Our target is 40S ribosomal protein S12: MAEEGVAAGGVMDINTALQEVLKTALIHDGLARGIREAAEALDKCQAHLCVFASNCDEPMYVKLVEALCAEHQINLIKVDDNKKLGEWIGLCKIDREREPRKVVGCSCVVVKDYGKESQAKDVIEEYFKCKK

Our starting binder is an antibody Fv: VH: EVKLVESGGGLVKPGGSLKLSCAASGFTLYYYEMSWVRQTADKRLEWVASIDIFDDTYYSGSVKGRFTISRDIARNILYLQMSSLRSEDTAMYYCARMLTIFNFFNHWGQGTLVTVSS VL: DVVVTQTPLSLPVSLGDQASISCRSSEVVDDDDGNKFFEWYLQKPGQSPKLLIYKASDRYPGVPDRFSGSGSGTDFTLKISRVEAEDLGVYYCFDARYLPWKFGGGTKLEIK

Modelled complex:
Amino acid sequence: MAEEGVAAGGVMDINTALQEVLKTALIHDGLARGIREAAEALDKCQAHLCVFASNCDEPMYVKLVEALCAEHQINLIKVDDNKKLGEWIGLCKIDREREPRKVVGCSCVVVKDYGKESQAKDVIEEYFKCKK
Amino acid sequence: EVKLVESGGGLVKPGGSLKLSCAASGFTLYYYEMSWVRQTADKRLEWVASIDIFDDTYYSGSVKGRFTISRDIARNILYLQMSSLRSEDTAMYYCARMLTIFNFFNHWGQGTLVTVSS
Amino acid sequence: DVVVTQTPLSLPVSLGDQASISCRSSEVVDDDDGNKFFEWYLQKPGQSPKLLIYKASDRYPGVPDRFSGSGSGTDFTLKISRVEAEDLGVYYCFDARYLPWKFGGGTKLEIK
Repeated sequence: MAEEGVAAGGVMDINTALQEVLKTALIHDGLARGIREAAEALDKCQAHLCVFASNCDEPMYVKLVEALCAEHQINLIKVDDNKKLGEWIGLCKIDREREPRKVVGCSCVVVKDYGKESQAKDVIEEYFKCKK
Repeated sequence: EVKLVESGGGLVKPGGSLKLSCAASGFTLYYYEMSWVRQTADKRLEWVASIDIFDDTYYSGSVKGRFTISRDIARNILYLQMSSLRSEDTAMYYCARMLTIFNFFNHWGQGTLVTVSS
Repeated sequence: DVVVTQTPLSLPVSLGDQASISCRSSEVVDDDDGNKFFEWYLQKPGQSPKLLIYKASDRYPGVPDRFSGSGSGTDFTLKISRVEAEDLGVYYCFDARYLPWKFGGGTKLEIK
């Protein structure tokens, strides 16, 4: 039996999976970071996943991103804090204990290339299947 | 696609100054730490200077006080202002993009040659 | 300042041989979480350096699996299981833990 070590309730938390997917994509140059790059990637049909911070106070940008994701049938995940998103995608200062001390907030990031297959990617894909 | 193109190298006398440029395309400098790395004729590599996404700057001891790294985000150009040049500063100067969370240089330019000689 | 010692300086091989290159840093490169800020680069003739290995053992995307990195603390090794002609050039290790960052002196991999 091909027990992958996750079948017995070892399902990775969705937030942990998202962080791992973004890290892997970052290493592979597979992220578009920020509203402008993300919108361009969506327009060019290069996007596989869109991550948006819900604490963006610009309703026009929120509507634009949502409309582009709907138009291109791109899965959208919202996170609650643009600073958390910035940390996850490497927009931070890292000290010797890897505690970030400064962060650039990022309201939107698009995954253009996941880089490699992973448990984290599988968790994200299953999340969207269950949301139907 | 990511591209880094260095320019501004040349022959200069000891004590002189030179300003190097690195034009970046395919990404914005705003989100990336950038570095200058040089290679001397004996093929040794030396990290020279870095500027992070917060505009904090870092220098090797051999160039501190003489070189200034800076960037123009609007034009997407990285700079290295070199002054008080010495013969040991003779090298091929590379512009390199760094991924800060892992401290590696994943994209390099082709370099620009600086020769300091009387 | 950290000192990075890389050996050998020249490594003549026949195609298909295994090659092994060693580096020692004067300071530990691990952080408290076990991340190793140590890298390997290859510079082929006429080209700029290219990243091969990061975190001491992780292959950068596109790097063939015949390249493997290992080590911890202060001692690190790059192995090439079967040298091909495209692998020829100068290899550099890099201690990226604390500023100022330091490269090893280089190892020229060349045909006997």

Every structure and binding effect here is computed, and nothing has been measured. Numbering runs sequentially along each chain. Binder residues carry HC or LC, for heavy or light chain, and unlabelled residues are the target's.

The site has a helical patch around L26 and I27, with D29 and R33 nearby, and a long loop from G90 to V104 that mixes hydrophobic and charged side chains. Each candidate is built on the best design so far, which we call the reference, and compared with it.

We begin with F to V at HC position 54 and D to W at LC position 33. The phenylalanine rests against C92, K93, K102, V103 and V104, while the aspartate has no stable contact. The modelled interface holds about level, so the reference stays. Valine retains only K102, but tryptophan reaches R98, and HC T28 picks up E37. These gains may offset the lost packing.

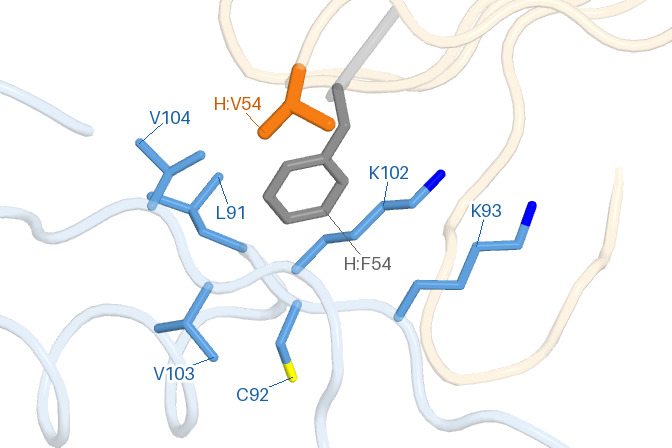
F to V at HC position 54 beside C92, K93 and K102 to V104, with the old side chain gray, the new one orange and target residues blue. Each close-up shows one of several predicted models, with close polar atoms joined by dashes; the discussion ignores those that don't recur across predictions.

Next is Y to R at HC position 58, where tyrosine just grazes K93. The modelled interface improves, and this becomes the reference. Arginine puts a positive charge near the positive K93, so the contacts do not explain the gain.

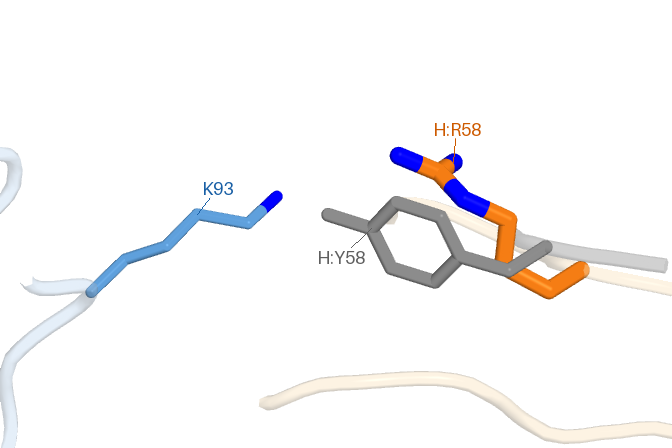
Y to R at HC position 58, with K93.

Now take F to M at HC position 104 with L to G at LC position 99. Neither original residue touches the target consistently. The modelled interface improves, and we keep both mutations. Methionine settles against I27, glycine makes no lasting contact, and HC R58 is no longer close to K93. A flexible hydrophobic chain may suit the helical patch, though we cannot separate the two effects.

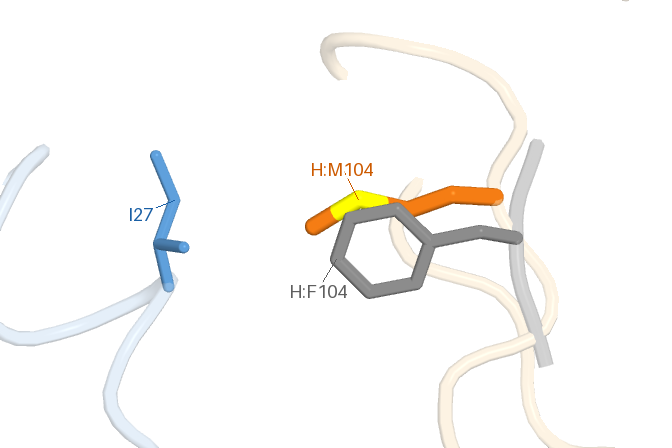
F to M at HC position 104, with I27.

What about Y to R at HC position 32? This tyrosine lies against R33 and hydrogen-bonds to it. The modelled interface deteriorates sharply. No reliable binding arrangement emerges, so repulsion from R33 is only a plausible inference.

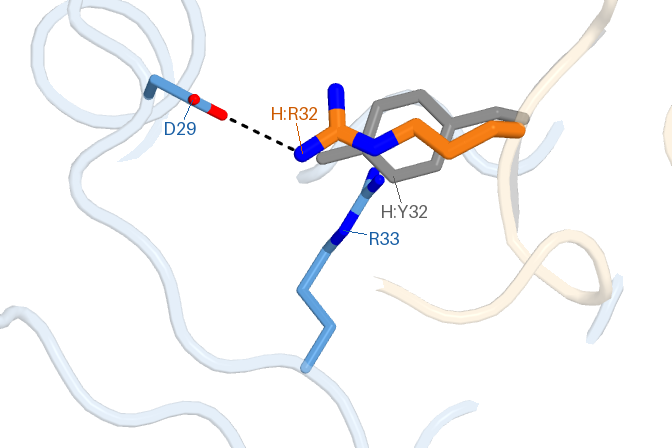
Y to R at HC position 32, with D29 and R33.

T to S at HC position 28 removes a methyl group from a residue that brushes E37. The modelled interface is essentially unchanged, and we keep threonine. Serine brushes E37 too, suggesting that the methyl adds little in this reference.

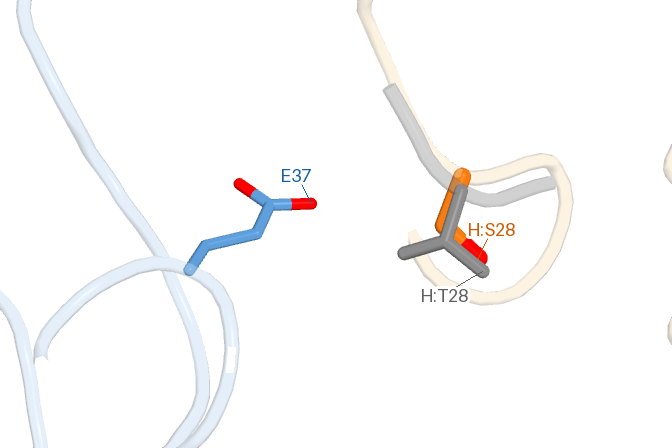
T to S at HC position 28, with E37.

With Y to K at HC position 32, we return to the tyrosine bonded to R33. Here the modelled interface deteriorates greatly. Lysine brings its positive charge close to R33, and HC M104 leaves I27, although HC T28 gains hydrogen bonds to E37. Both positive replacements probably trade a favorable contact for repulsion.

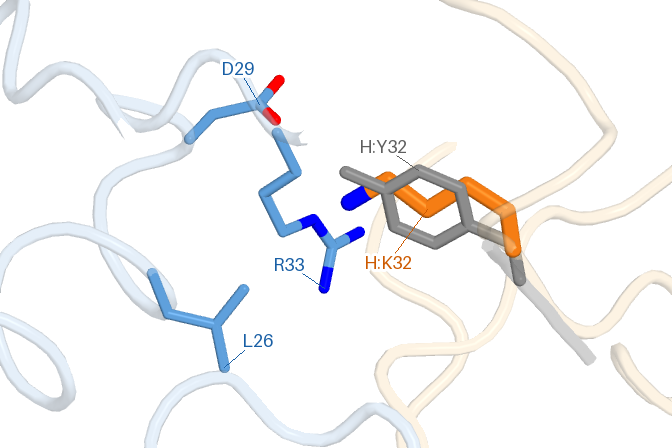
Y to K at HC position 32, with L26, D29 and R33.

The next candidate pairs Y to L at HC position 30 with Y to T at LC position 60. The former tyrosine leans on V104, and the latter skims I27 and D29. The modelled interface deteriorates. Neither replacement holds a contact, perhaps because both lack the ring's reach.

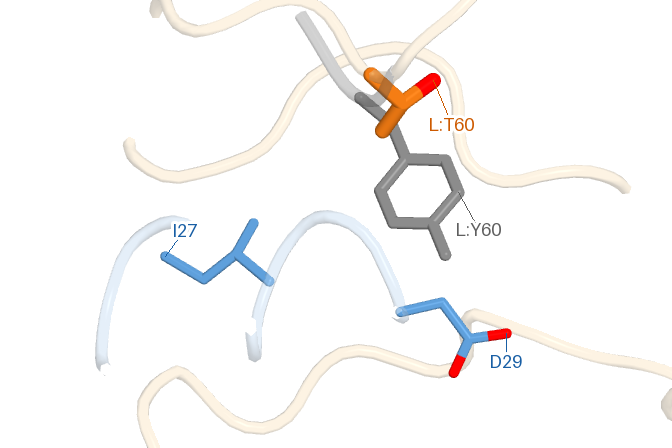
Y to T at LC position 60, with I27 and D29.

Now we combine L to F at HC position 29, R to Y at HC position 58 and W to F at LC position 101. None of the outgoing residues has a stable contact. The modelled interface improves, and all three mutations carry forward. The restored tyrosine hydrogen-bonds to K93 and E99 and lies against R96 and E99. LC F101 and HC N103 meet I94, HC E33 forms a salt bridge with R96, and HC T28 hydrogen-bonds to E37. HC F29 has no steady partner on the target. A broader grip on the loop probably helps, and since this tyrosine once only grazed K93, its value seems to depend on its surroundings.

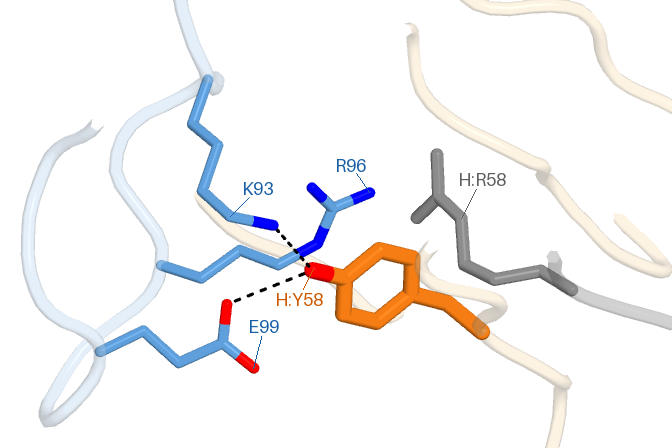
R to Y at HC position 58, with K93, R96 and E99.

Consider T to S at HC position 28, I to G at HC position 101 and F to Y at LC position 37. Threonine bonds to E37, isoleucine covers K23, L26 and I27, and phenylalanine has no regular contact. The modelled interface deteriorates severely. Tyrosine reaches I94, but serine lets go of E37, and glycine merely skims G90 and I94. Lost helix packing is a likely contributor, alongside lost bonds to G90 and D95.

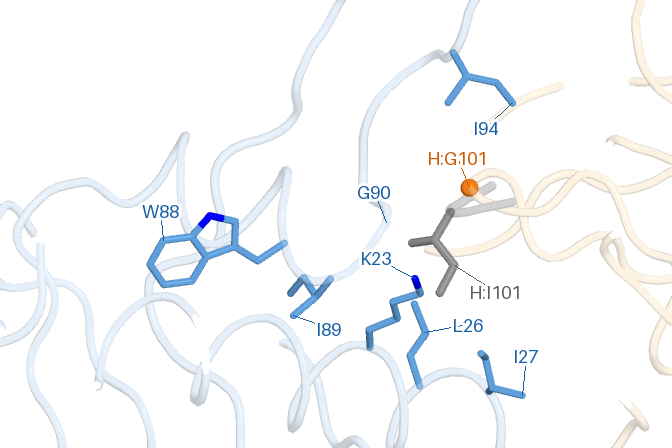
I to G at HC position 101, with K23, L26, I27, G90 and I94.

We turn to three HC mutations: D to Y at position 52, D to N at position 56 and Y to T at position 58. Both aspartates form salt bridges with K93, HC D56 also pairs with K102, and the tyrosine engages K93, R96 and E99. The modelled interface deteriorates by a wide margin. The binder shifts, leaving the new tyrosine grazing G90 to C92, threonine grazing E97 and asparagine without a steady partner. Removing the negative charges facing the lysines plausibly loosens the loop's anchorage.

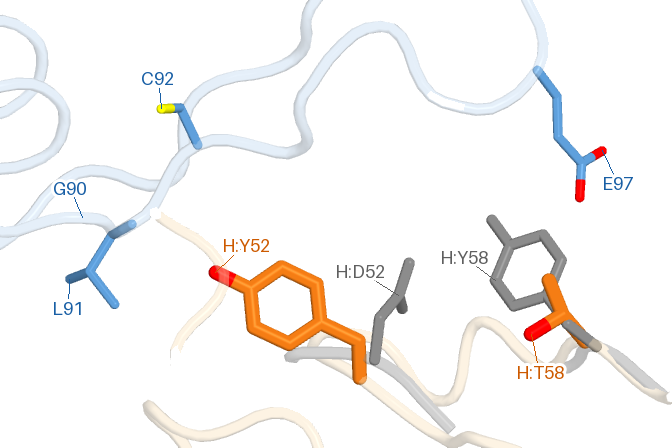
D to Y at HC position 52 and Y to T at HC position 58, with G90 to C92 and E97, and the old binder overlaid on the new pose.

Another candidate joins T to S at HC position 28 with T to N at HC position 100. The first threonine bonds to E37, while the second bonds to the G90 backbone and touches I94. The modelled interface deteriorates. Asparagine keeps those contacts and adds a bond to the C92 backbone, but serine only brushes E37, and contacts elsewhere with K23, I94 and D95 disappear. The added bond apparently cannot repay those losses.

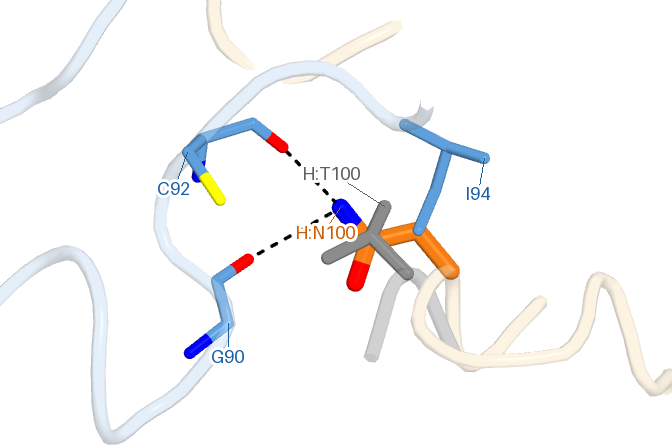
T to N at HC position 100, with G90, C92 and I94.

On the LC, we try F to L at position 38, A to S at position 96 and G to L at position 99. None of the originals contacts the target steadily. The modelled interface deteriorates sharply. Of the replacements, only LC L99 engages, touching R96 and E97 and bonding backbone to backbone with R96. Other contacts form too, but HC Y58 loses R96, and HC T100 loses G90 and I94. The added bulk may disturb how the loop sits.

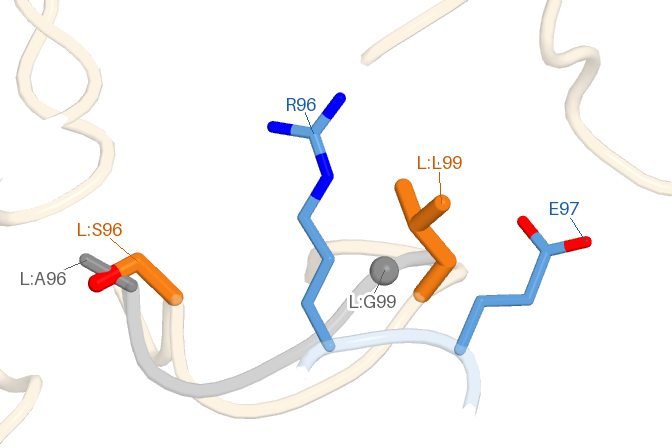
G to L at LC position 99 and A to S at LC position 96, with R96 and E97.

F to Y at HC position 54 adds a hydroxyl to the ring nestled among C92, K93 and K102 to V104. The modelled interface deteriorates greatly. Tyrosine bonds to the V103 backbone but packs against only the lysines, while HC D56 loses K102 and HC Y58 loses E99. The smaller valine was tolerated alongside another mutation, so the trouble may be accommodating a longer, polar tip.

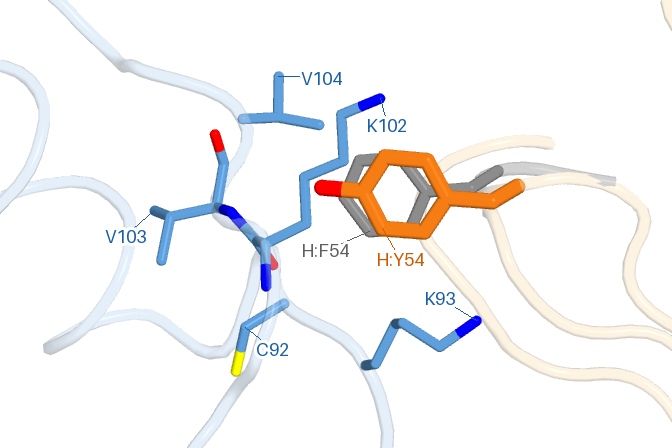
F to Y at HC position 54, with C92, K93 and K102 to V104.

Now I to G at HC position 101 accompanies G to L at LC position 99. The isoleucine covers K23, L26 and I27, and the original glycine has no stable contact. The modelled interface deteriorates. HC G101 only grazes I94, leucine meets R96, and despite gains elsewhere, HC Y58 and HC T100 again lose loop contacts. Lost helix packing and a crowded loop could each contribute.

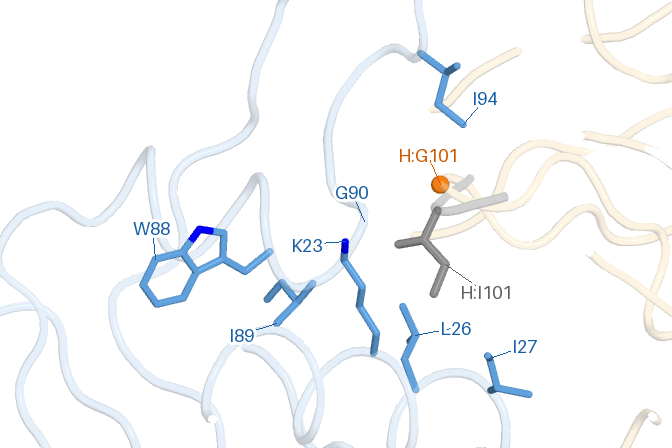
I to G at HC position 101, shown with K23, L26, I27 and I94.

Then come D to E at HC position 52, L to F at HC position 99 and G to A at LC position 99. Aspartate pairs with K93, leucine rests on L26 and I27, and glycine has no lasting contact. The modelled interface deteriorates severely, and the binder cannot be placed with confidence. Every replacement is larger, so crowding is possible, but we have no contacts to check.

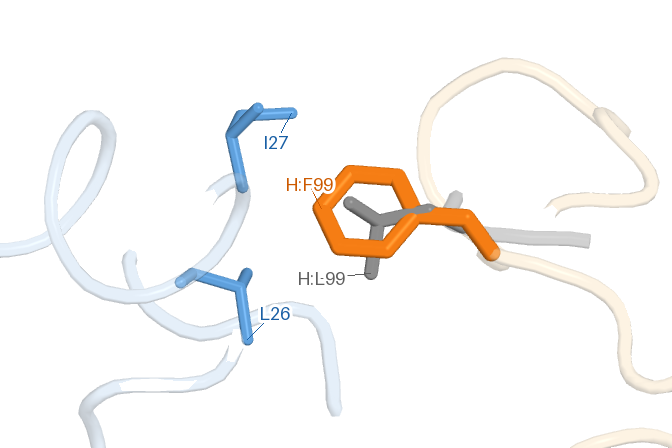
L to F at HC position 99, with L26 and I27.

Our best design is therefore the eighth candidate: VH: EVKLVESGGGLVKPGGSLKLSCAASGFTFYYYEMSWVRQTADKRLEWVASIDIFDDTYYSGSVKGRFTISRDIARNILYLQMSSLRSEDTAMYYCARMLTIFNMFNHWGQGTLVTVSS VL: DVVVTQTPLSLPVSLGDQASISCRSSEVVDDDDGNKFFEWYLQKPGQSPKLLIYKASDRYPGVPDRFSGSGSGTDFTLKISRVEAEDLGVYYCFDARYGPFKFGGGTKLEIK

It carries L to F at HC position 29, F to M at HC position 104, L to G at LC position 99 and W to F at LC position 101. Its interface is confidently predicted and greatly improved over the start.

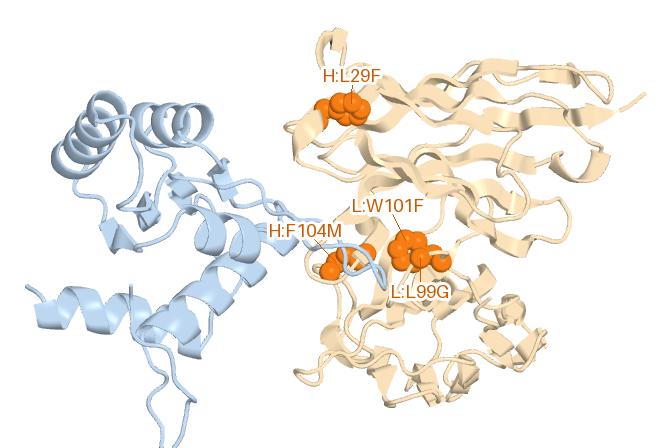
The final complex, with the target pale blue, the binder pale orange and side chains that differ from the start as orange spheres.

So what does this target want? The predictions favor hydrophobic side chains on the helix around I27, supplied by HC L99, HC I101 and HC M104. They favor tyrosine at HC position 32 against R33, and aspartates at HC positions 52 and 56 facing the loop's lysines. Along that loop, the preferred combination has HC F54 for packing, HC Y58 and HC T100 for hydrogen bonds, LC F101 against I94, and glycine at LC position 99.

They argue against positive charge beside R33 and tyrosine at HC position 54. Less directly, they also warn against stripping packing from the helix or adding bulk that wins new loop contacts at the expense of existing ones.